# Antibody design against a bacterial DUF1444 family protein

Target sequence: MYTYLQNRHLFEEGFTEDGLHSTALANLSLIPYKIHANSNIFSIIAGGDFEASMVLNKHILKYINKHFKCGVVAAIPARDIFAFAPVGEMPALRELNDVVERVGDTQDHPLVKWLIRYDGSHWSRLDG

Starting antibody Fv, numbered sequentially along its heavy (H:) and light (L:) chains: VH: EVHLQQSGPELVKPGASVKMSCKTSGYISTNSRIHWMKQSHGKSLEWIGGIKTYNGKATYNQKFKVRATLTVGRSSSTAYMDLRSLTSEDSAVYYCVRPVQRGGKTNSVWGAGTTVTVSS VL: DIVLTQSPGSLTVSLGQRATISCRASESVTSHGIPWMHWYQQKPGQSPKLLIYRGYRLAFGIPARFNGSGSGTDFALTINPVEADDVATYFCQQVNDKPHTFGGGTKLEIK

The predicted pose of the binder on its target:
């Protein structure tokens, strides 16, 4: 049995990898995934149960650091959604907010209702 | 457990208005929405619009925007749809729908519908 | 507005067999790798019931014999095995664009 942390508890305010056990992080690295590029944003596709948790996947974070030197902004409004884009691009921000809006039409509790930013080391809430 | 109680059937003449209600019993999320759907007899559903119950902001299908108004009461437990200038084409069942989430999965809670009959 | 065309309009199957219902969108309803297509079941005299959300996700309490598939413009709902309780009309709905739109429905009957 995998023991992934509940996404809501991880993303309430200020989130870092330092708050997680090494075993939970290793289990995330075993989950197959694809990165899908679409218009101005990228989405993680991982079978529908763990996409949002993939914000903790070290291989994905390494990919982000390699290809997005100024960091990324991301949306994780449901457990099956992890979408991200380079910092500073208004069309991409609009697309990320569209993802959040579409989830809101079918769920009364988004997992994380705000956008988050990865600075190369840590995730934090995107201040507006 | 969430339930939606819709107001009773309406029999009206062309040109009249109706205001129907949708009361939620049970928990209401601080990020909750209500959608309204129209279903004419023997036909598919049409989305009329949706309203964010926490701030009263509504979005509408342009087809209905001139004649439909969505509102919420002070407690956010009751939503309303006012439909104006009715014609025979408005005879339908009108549903309110509230998306919910349980166990990481989505569902939707539907009212039983309000039947509107427009006849001369 | 995105038009959804369901086929067939009606379908008759034997108990225990597979039923497949198609829904084709006039424009792609897959955005950002996510299919924004839902499926509903409506029995006579009842409100619709959500079966599938975002292409292939089972709604809460829906048995695994219901399966959603497809992307882009072409989607399918498969019921396998069909049970007597499945006699209903089935609708697809896209929520990719506003206004949200529905297919015309497919009536499932048991022979």
């Amino acid at each position: 049995m995998y023991t992934y942390l509940q996404n809501r508890h991880l993303f309430e305010e200020g989130f870092t990898e330092d708050g997680l056990h090494s075993t939970a992080l290793a289990n995330l690295s075993l989950i197959p995934y694809k990165i899908h590029a679409n218009s101005n944003i990228f989405s993680i596709i991982a079978g529908g149960d763990f996409e949002a948790s993939m914000v903790l996947n070290k291989h994905i974070l390494k990919y982000i650091n390699k290809h997005f030197k100024c960091g990324v902004v991301a949306a994780i409004p449901a457990r099956d959604i992890f979408a991200f884009a380079p910092v500073g691009e208004m069309p991409a921000l609009r697309e990320l907010n569209d993802v959040v809006e579409r989830v809101g039409d079918t769920q009364d509790h988004p997992l994380v209702k705000w956008l988050i930013r990865y600075d190369g080391s840590h995730w934090s809430r995107l201040d507006g | 457990e969430v339930h939606l109680q819709q107001s009773g059937p309406e029999l009206v003449k062309p040109g009249a208005s109706v205001k129907m209600s949708c009361k939620t019993s049970g928990y209401i999320s601080t990020n909750s929405r209500i959608h309204w759907m129209k279903q004419s007899h023997g036909k598919s559903l049409e989305w009329i619009g949706g309203i964010k119950t926490y701030n009263g902001k509504a979005t509408y299908n342009q087809k209905f925007k001139v004649r439909a108004t969505l509102t919420v009461g002070r407690s956010s437990s009751t939503a309303y749809m006012d439909l104006r200038s009715l014609t025979s084409e408005d005879s339908a069942v009108y549903y309110c729908v509230r998306p919910v989430q349980r166990g990481g999965k989505t569902n939707s809670v539907w009212g039983a519908g309000t039947t509107v009959t427009v006849s001369s | 507005d995105i038009v959804l065309t369901q086929s067939p309009g009606s379908l008759t199957v034997s108990l225990g067999q597979r039923a497949t219902i198609s829904c084709r969108a006039s424009e792609s309803v897959t955005s950002h790798g996510i299919p924004w297509m839902h499926w509903y079941q409506q029995k006579p005299g009842q409100s619709p019931k959500l079966l599938i959300y975002r292409g292939y996700r089972l709604a809460f309490g829906i048995p695994a014999r219901f399966n959603g598939s497809g992307s882009g413009t072409d989607f399918a709902l498969t019921i396998n095995p069909v049970e007597a309780d499945d006699v209903a009309t089935y609708f697809c709905q896209q929520v990719n664009d506003k206004p949200h739109t529905f297919g015309g429905g497919t009536k499932l009957e048991i022979k």

However believable they seem, all structures and binding effects described here are computed rather than measured.

## The heavy-chain loops and the rim of the interface

What happens with H:P99L, which replaces a CDR-H3 proline resting against the target's Asp105 and Thr106 (target residues carry no prefix)?

Predicted binding matches that of the starting design, which remains the baseline. Leucine keeps the Thr106 contact and gives up Asp105 while forming a main-chain hydrogen bond with Asp108, so gains and losses may cancel.

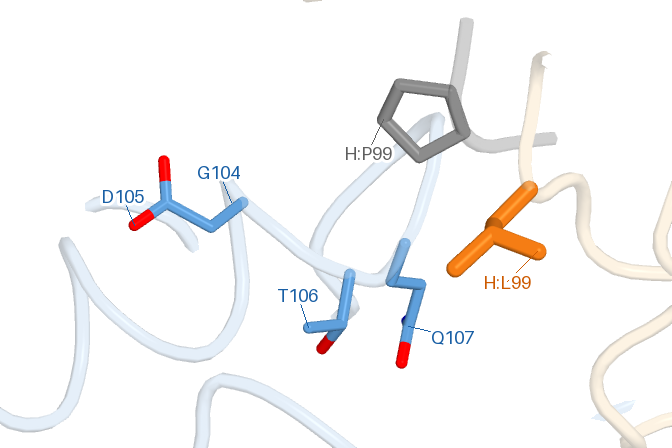
H:P99L beside Asp105, Thr106 and Gln107, with the old side chain in gray, the new one in orange and target residues in blue. Here and below, any dashes link polar atoms that lie close in one sampled model; a bond that most other predictions lack is treated as absent in the text.

In CDR-H1, H:Asn31 lies against Pro110. How does H:N31S fare?

The mutation is predicted to leave binding about the same. The shorter serine only grazes Asp108, His109 and Pro110, but a new hydrogen bond from H:Ser32 to Asp108 may compensate.

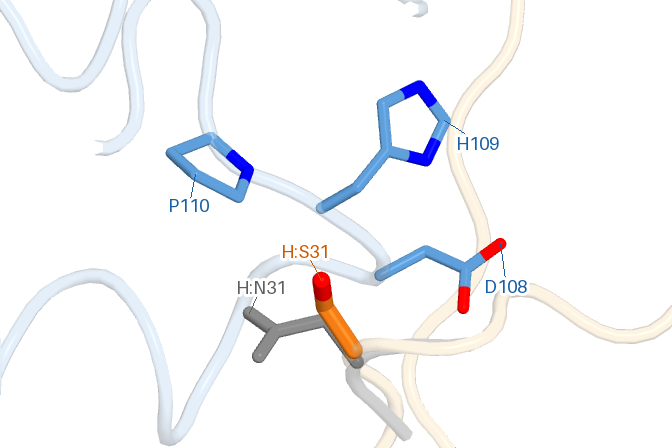
H:N31S near the target's Asp108, His109 and Pro110.

What does L:Y56R do to a CDR-L2 position that brushes Gly47 and Gly48?

The modelled complex is about as stable as before. Arginine finds no lasting partner, and the tyrosine probably contributes little to begin with.

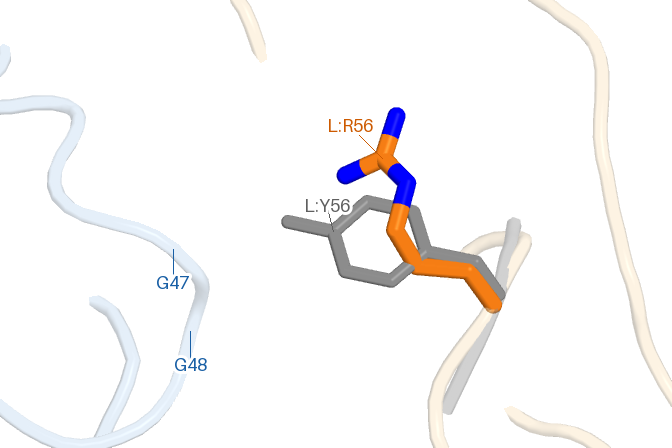
L:Y56R with the target's Gly47 and Gly48.

H:Val100 in CDR-H3 makes glancing contact with Thr106 and Asp108. What follows from H:V100H?

Binding is predicted to hold steady. Histidine hydrogen-bonds to Asp108, but H:Gln101 loses its bond to Gln107, suggesting an even trade.

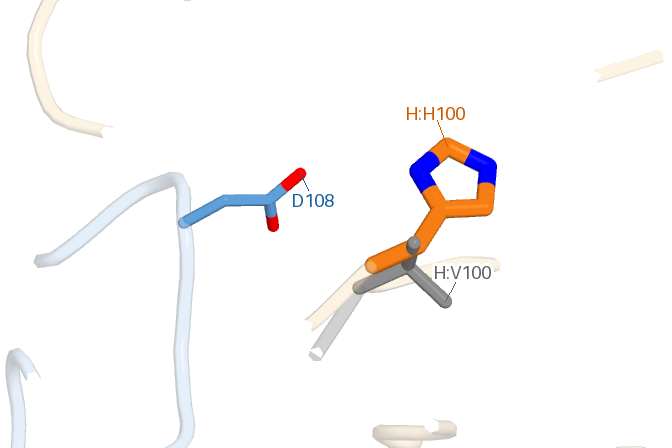
H:V100H next to the target's Asp108.

How do H:S32G/H:G103A/L:Y56H/L:N96S act together? The first three original residues skim Asp108, Arg79 and the Gly47–Gly48 pair, respectively, while the backbone of L:Asn96 in CDR-L3 hydrogen-bonds to Arg102.

No real change in binding is predicted, and the set is dropped. The first three positions lack stable contacts, and L:Ser96 keeps the backbone bond, which plausibly depends little on its side chain.

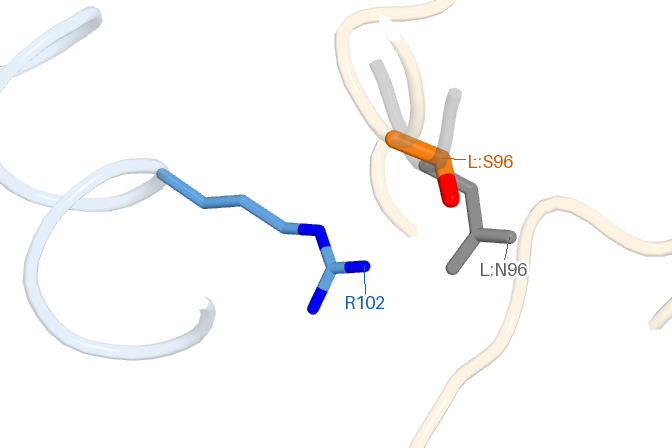
L:N96S beside the target's Arg102.

H:Gly104 in CDR-H3 is just within reach of Arg79. What comes of giving it a side chain with H:G104Q?

The predicted effect on binding is negligible. Glutamine does hydrogen-bond to Arg79, but such a bond may only replace those that both groups otherwise make with water.

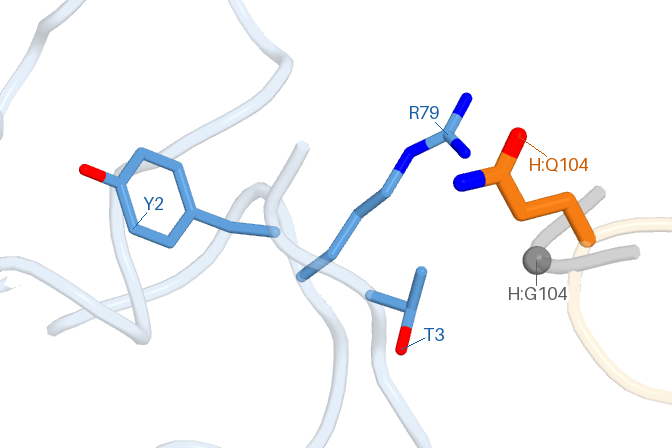
H:G104Q with the target's Tyr2, Thr3 and Arg79.

## Around Asp80, Gln107 and the target helix

L:Arg54 in CDR-L2 forms a salt bridge with Asp80, leans on Ile81 and hydrogen-bonds to Thr106 and Gln107. What is the effect of L:R54I?

This mutation is predicted to diminish binding, so the starting design stays the baseline. The mutant cannot be placed reliably on the target, leaving its contacts unknown. A likely cause is that isoleucine lacks the charge and hydrogen-bond donors with which arginine links separate stretches of the target.

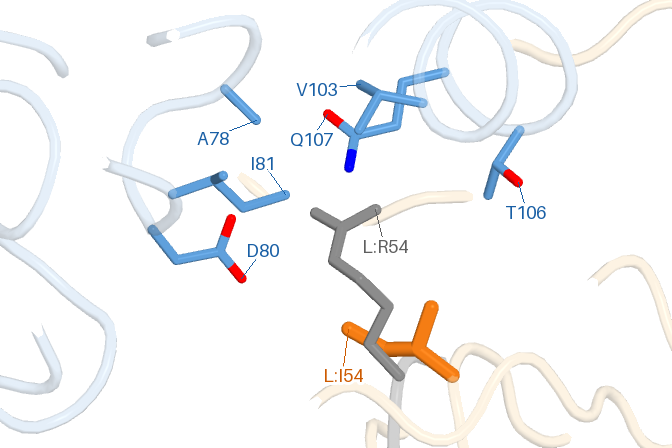
L:R54I among the target's Asp80, Ile81, Thr106 and Gln107.

In CDR-H3, H:Gln101 hydrogen-bonds to Gln107 through its side chain and to Asp108 through its backbone. How does H:Q101L compare?

It is predicted to boost binding and becomes the baseline. Leucine retains the backbone bond and settles against Gln107 and His109, while H:Val100 now meets Asp108. Polar residues also offer surfaces for packing, and covering these may be worth more than the lost hydrogen bond.

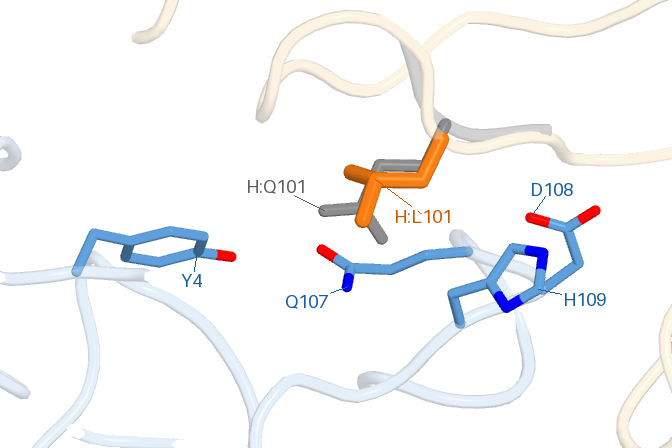
H:Q101L with the target's Gln107, Asp108 and His109.

L:His32 in CDR-L1 contacts Ile41, Glu95 and Val99, and its backbone hydrogen-bonds to Ser43. What does L:H32Y bring?

Tyrosine is predicted to stabilize the complex and joins H:Leu101 in the baseline. It keeps those contacts, extends to Asn38, Asp98 and Arg102, and hydrogen-bonds to Asp98 by its side chain and Asn38 by its backbone. The larger, hydroxyl-tipped ring appears to suit this face of the helix, even though L:Trp36 loses touch with Ile81 and Val103.

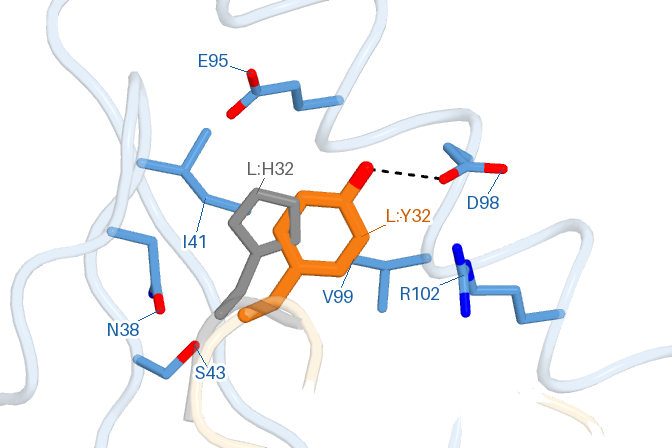
L:H32Y amid the target's Asn38, Ile41, Glu95, Asp98, Val99 and Arg102.

## Across both antibody chains

What results from H:P99E/H:G103F/L:V95Q/L:N96H? In the baseline, H:Pro99 sits against Asp105, Thr106 and Gln107, and the H:Gly103 backbone bonds to Arg79. L:Val95 grazes Arg102, which L:Asn96 holds by both backbone and side chain.

The combination is predicted to destabilize the complex severely and is discarded. H:Glu99 and L:Gln95 hydrogen-bond to Thr106, but H:Phe103 scarcely reaches Arg79, L:His96 keeps only the backbone bond, and H:Arg33 loses its salt bridge to Glu101. Placing glutamate near Asp105 and Asp108 may be costly, although no single mutation can be blamed.

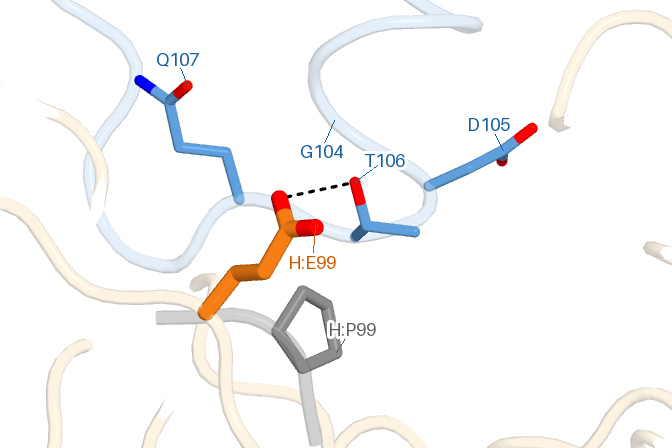
H:P99E beside the target's Asp105, Thr106 and Gln107.

How does H:L101Q/L:G33Y/L:R54M/L:R57Y fare? It changes the leucine against Gln107 and His109, a glycine whose backbone bonds to Asn38, and the CDR-L2 arginines paired with Asp80.

This mutant is predicted to diminish binding greatly, and the baseline stands. H:Gln101 regains its bond to Gln107, and L:Tyr33 reaches His36, Asn38 and Ile45. However, L:Met54 touches only Thr106, and L:Tyr57 offers Asp80 a neutral hydrogen bond. Losing the salt bridges to Asp80 is a plausible cause, compounded by undoing H:Q101L.

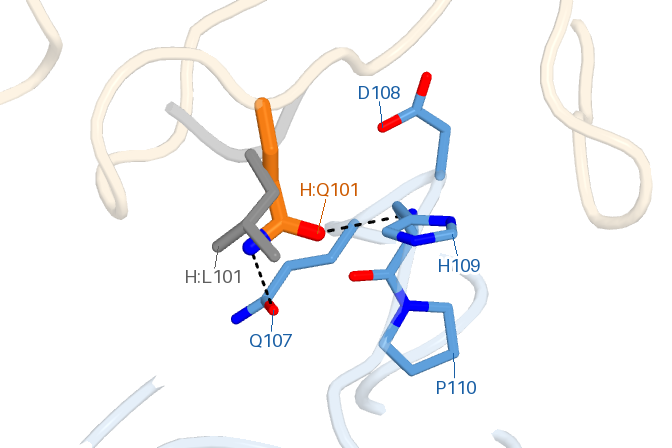
H:L101Q near the target's Gln107, Asp108 and His109.

What about H:S32D/H:R33N/H:L101V/L:Y32F? H:Ser32 brushes Asp108, H:Arg33 forms salt bridges with Glu101 and Asp105, H:Leu101 covers Gln107 and His109, and L:Tyr32 bonds to Asp98.

Together they are predicted to destabilize the complex sharply, so none is kept. H:Asp32 puts negative charge beside Asp108, H:Asn33 retains only a bond to the Gly104 backbone, H:Val101 misses His109, and L:Phe32 lacks the hydroxyl for Asp98. Poorer charge matching with this acidic surface probably matters, though the effects cannot be separated.

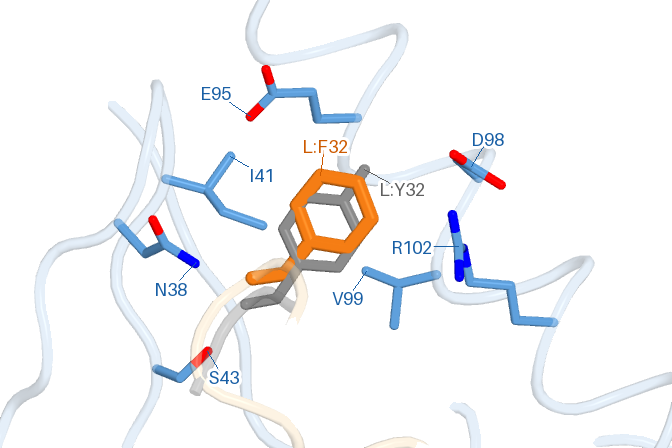
L:Y32F with the target's Ile41, Glu95, Asp98, Val99 and Arg102.

What does H:L101I/H:G103F/L:W36G/L:R54V do? The outgoing residues are the leucine on Gln107 and His109, the glycine bonded to Arg79, a CDR-L1 tryptophan against Arg102, and the arginine linking Asp80 to Thr106 and Gln107.

The set is predicted to diminish binding steeply and is rejected. No dependable bound arrangement emerges, so contacts cannot explain the result. Removing L:Arg54 is a reasonable suspect given L:R54I, and replacing tryptophan with glycine could leave a cavity.

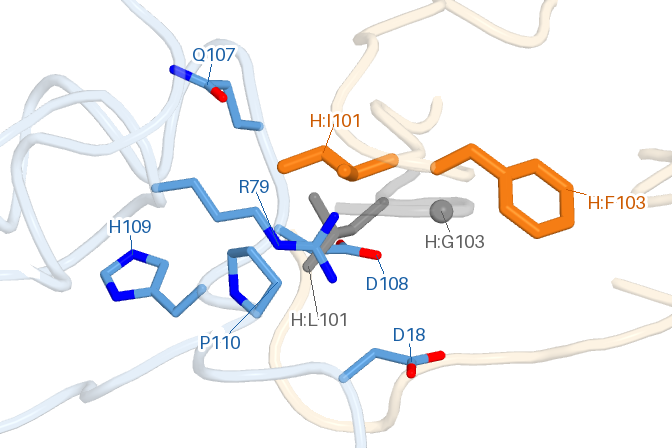
H:L101I/H:G103F with the target's Arg79, Gln107, Asp108 and His109.

## Near Arg79, Gly47 and Pro110

H:Gly104 still makes only faint contact with Arg79. How does H:G104S turn out?

Predicted stability is essentially unchanged, and glycine stays. Serine touches Arg79 and hydrogen-bonds to it, but, as with glutamine, the bond seems to bring little net benefit.

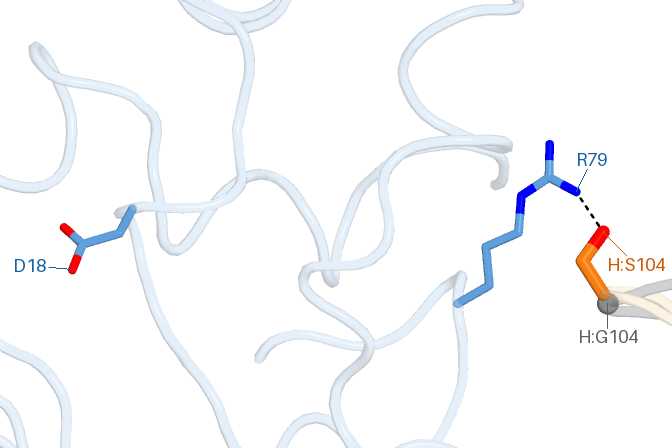
H:G104S near the target's Asp18 and Arg79.

L:Tyr56 now rests on Gly47. What happens with L:Y56I?

The mutant is predicted to bind much like the baseline and is not adopted. Isoleucine also rests on Gly47, while L:Arg57 shifts its salt bridge from Asp80 to Asp49, apparently a comparable partner.

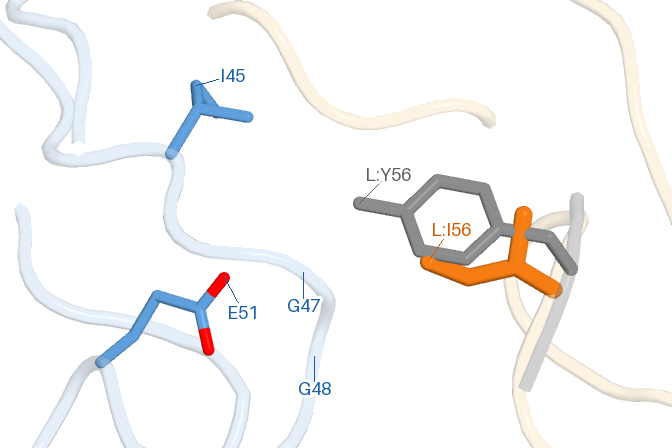
L:Y56I beside the target's Ile45, Gly47, Gly48 and Glu51.

What is the effect of H:N31Y/H:G104S/H:T106V/H:S108P? H:Asn31 contacts Pro110, H:Gly104 skims Arg79, H:Thr106 touches the target's Thr106 and bonds to its backbone, and H:Ser108 has no consistent target partner.

The combination is predicted to boost binding, and all of it enters the baseline. H:Tyr31 lies on Pro110, H:Ser104 bonds to Arg79, H:Val106 keeps the packing without the hydrogen bond, and H:Pro108 remains without a partner. These contacts do not clearly explain the gain. Proline might stiffen CDR-H3 helpfully, but no mutation can take sole credit, and H:G104S alone is neutral.

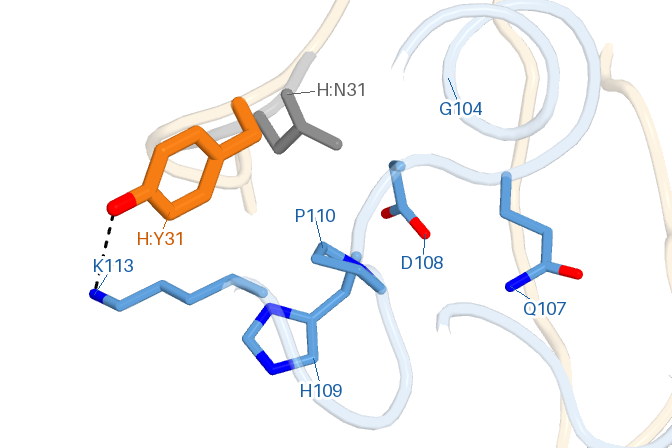
H:N31Y with the target's Asp108, His109, Pro110 and Lys113.

With H:Tyr31 lying on Pro110, what does H:Y31H change?

The complex is predicted to be about equally stable, so tyrosine remains. Histidine leaves Pro110 and only brushes Asp108 and Lys113, which suggests that the Pro110 contact is dispensable.

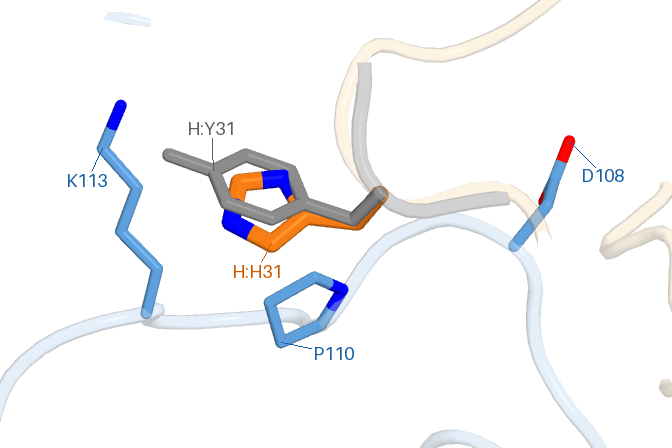
H:Y31H near the target's Asp108, Pro110 and Lys113.

## The whole interface

The best design overall carries H:N31Y/H:Q101L/H:G104S/H:T106V/H:S108P/L:H32Y, which together are predicted to boost binding greatly over the start.

Final sequence: VH: EVHLQQSGPELVKPGASVKMSCKTSGYISTYSRIHWMKQSHGKSLEWIGGIKTYNGKATYNQKFKVRATLTVGRSSSTAYMDLRSLTSEDSAVYYCVRPVLRGSKVNPVWGAGTTVTVSS VL: DIVLTQSPGSLTVSLGQRATISCRASESVTSYGIPWMHWYQQKPGQSPKLLIYRGYRLAFGIPARFNGSGSGTDFALTINPVEADDVATYFCQQVNDKPHTFGGGTKLEIK

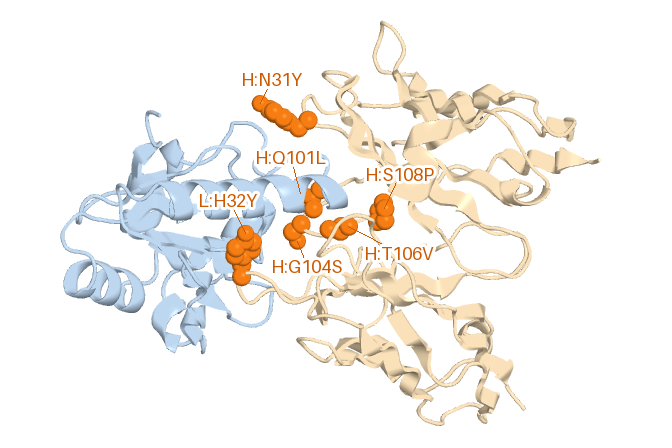
The final complex, with the target in pale blue, the antibody in pale orange and side chains that differ from the start as orange spheres.

The predictions favor positive side chains facing the target's acidic patches: L:Arg54 and L:Arg57 at Asp80, H:Arg33 at Glu101 and Asp105, and H:Lys52 at Glu101. The case is clearest for L:Arg54, the only one of these changed on its own.

They also favor tyrosine at L:32, whose ring covers the helix while its hydroxyl reaches Asp98, and leucine at H:101 against Gln107, with its backbone bonded to Asp108. Each is predicted to boost binding as a single mutation. L:Trp36 and L:Asn96 supply further contacts with Arg102, while H:Val106 and H:Pro108 are supported only as part of a group.

Positions H:31, H:104 and L:56 tolerate varied side chains, and an added hydrogen bond alone is no assurance of a predicted gain. The predictions argue against a nonpolar residue at L:54 and, less directly, against removing H:Arg33 or L:Trp36, putting phenylalanine at H:103, or bringing acidic side chains close to Asp105 and Asp108.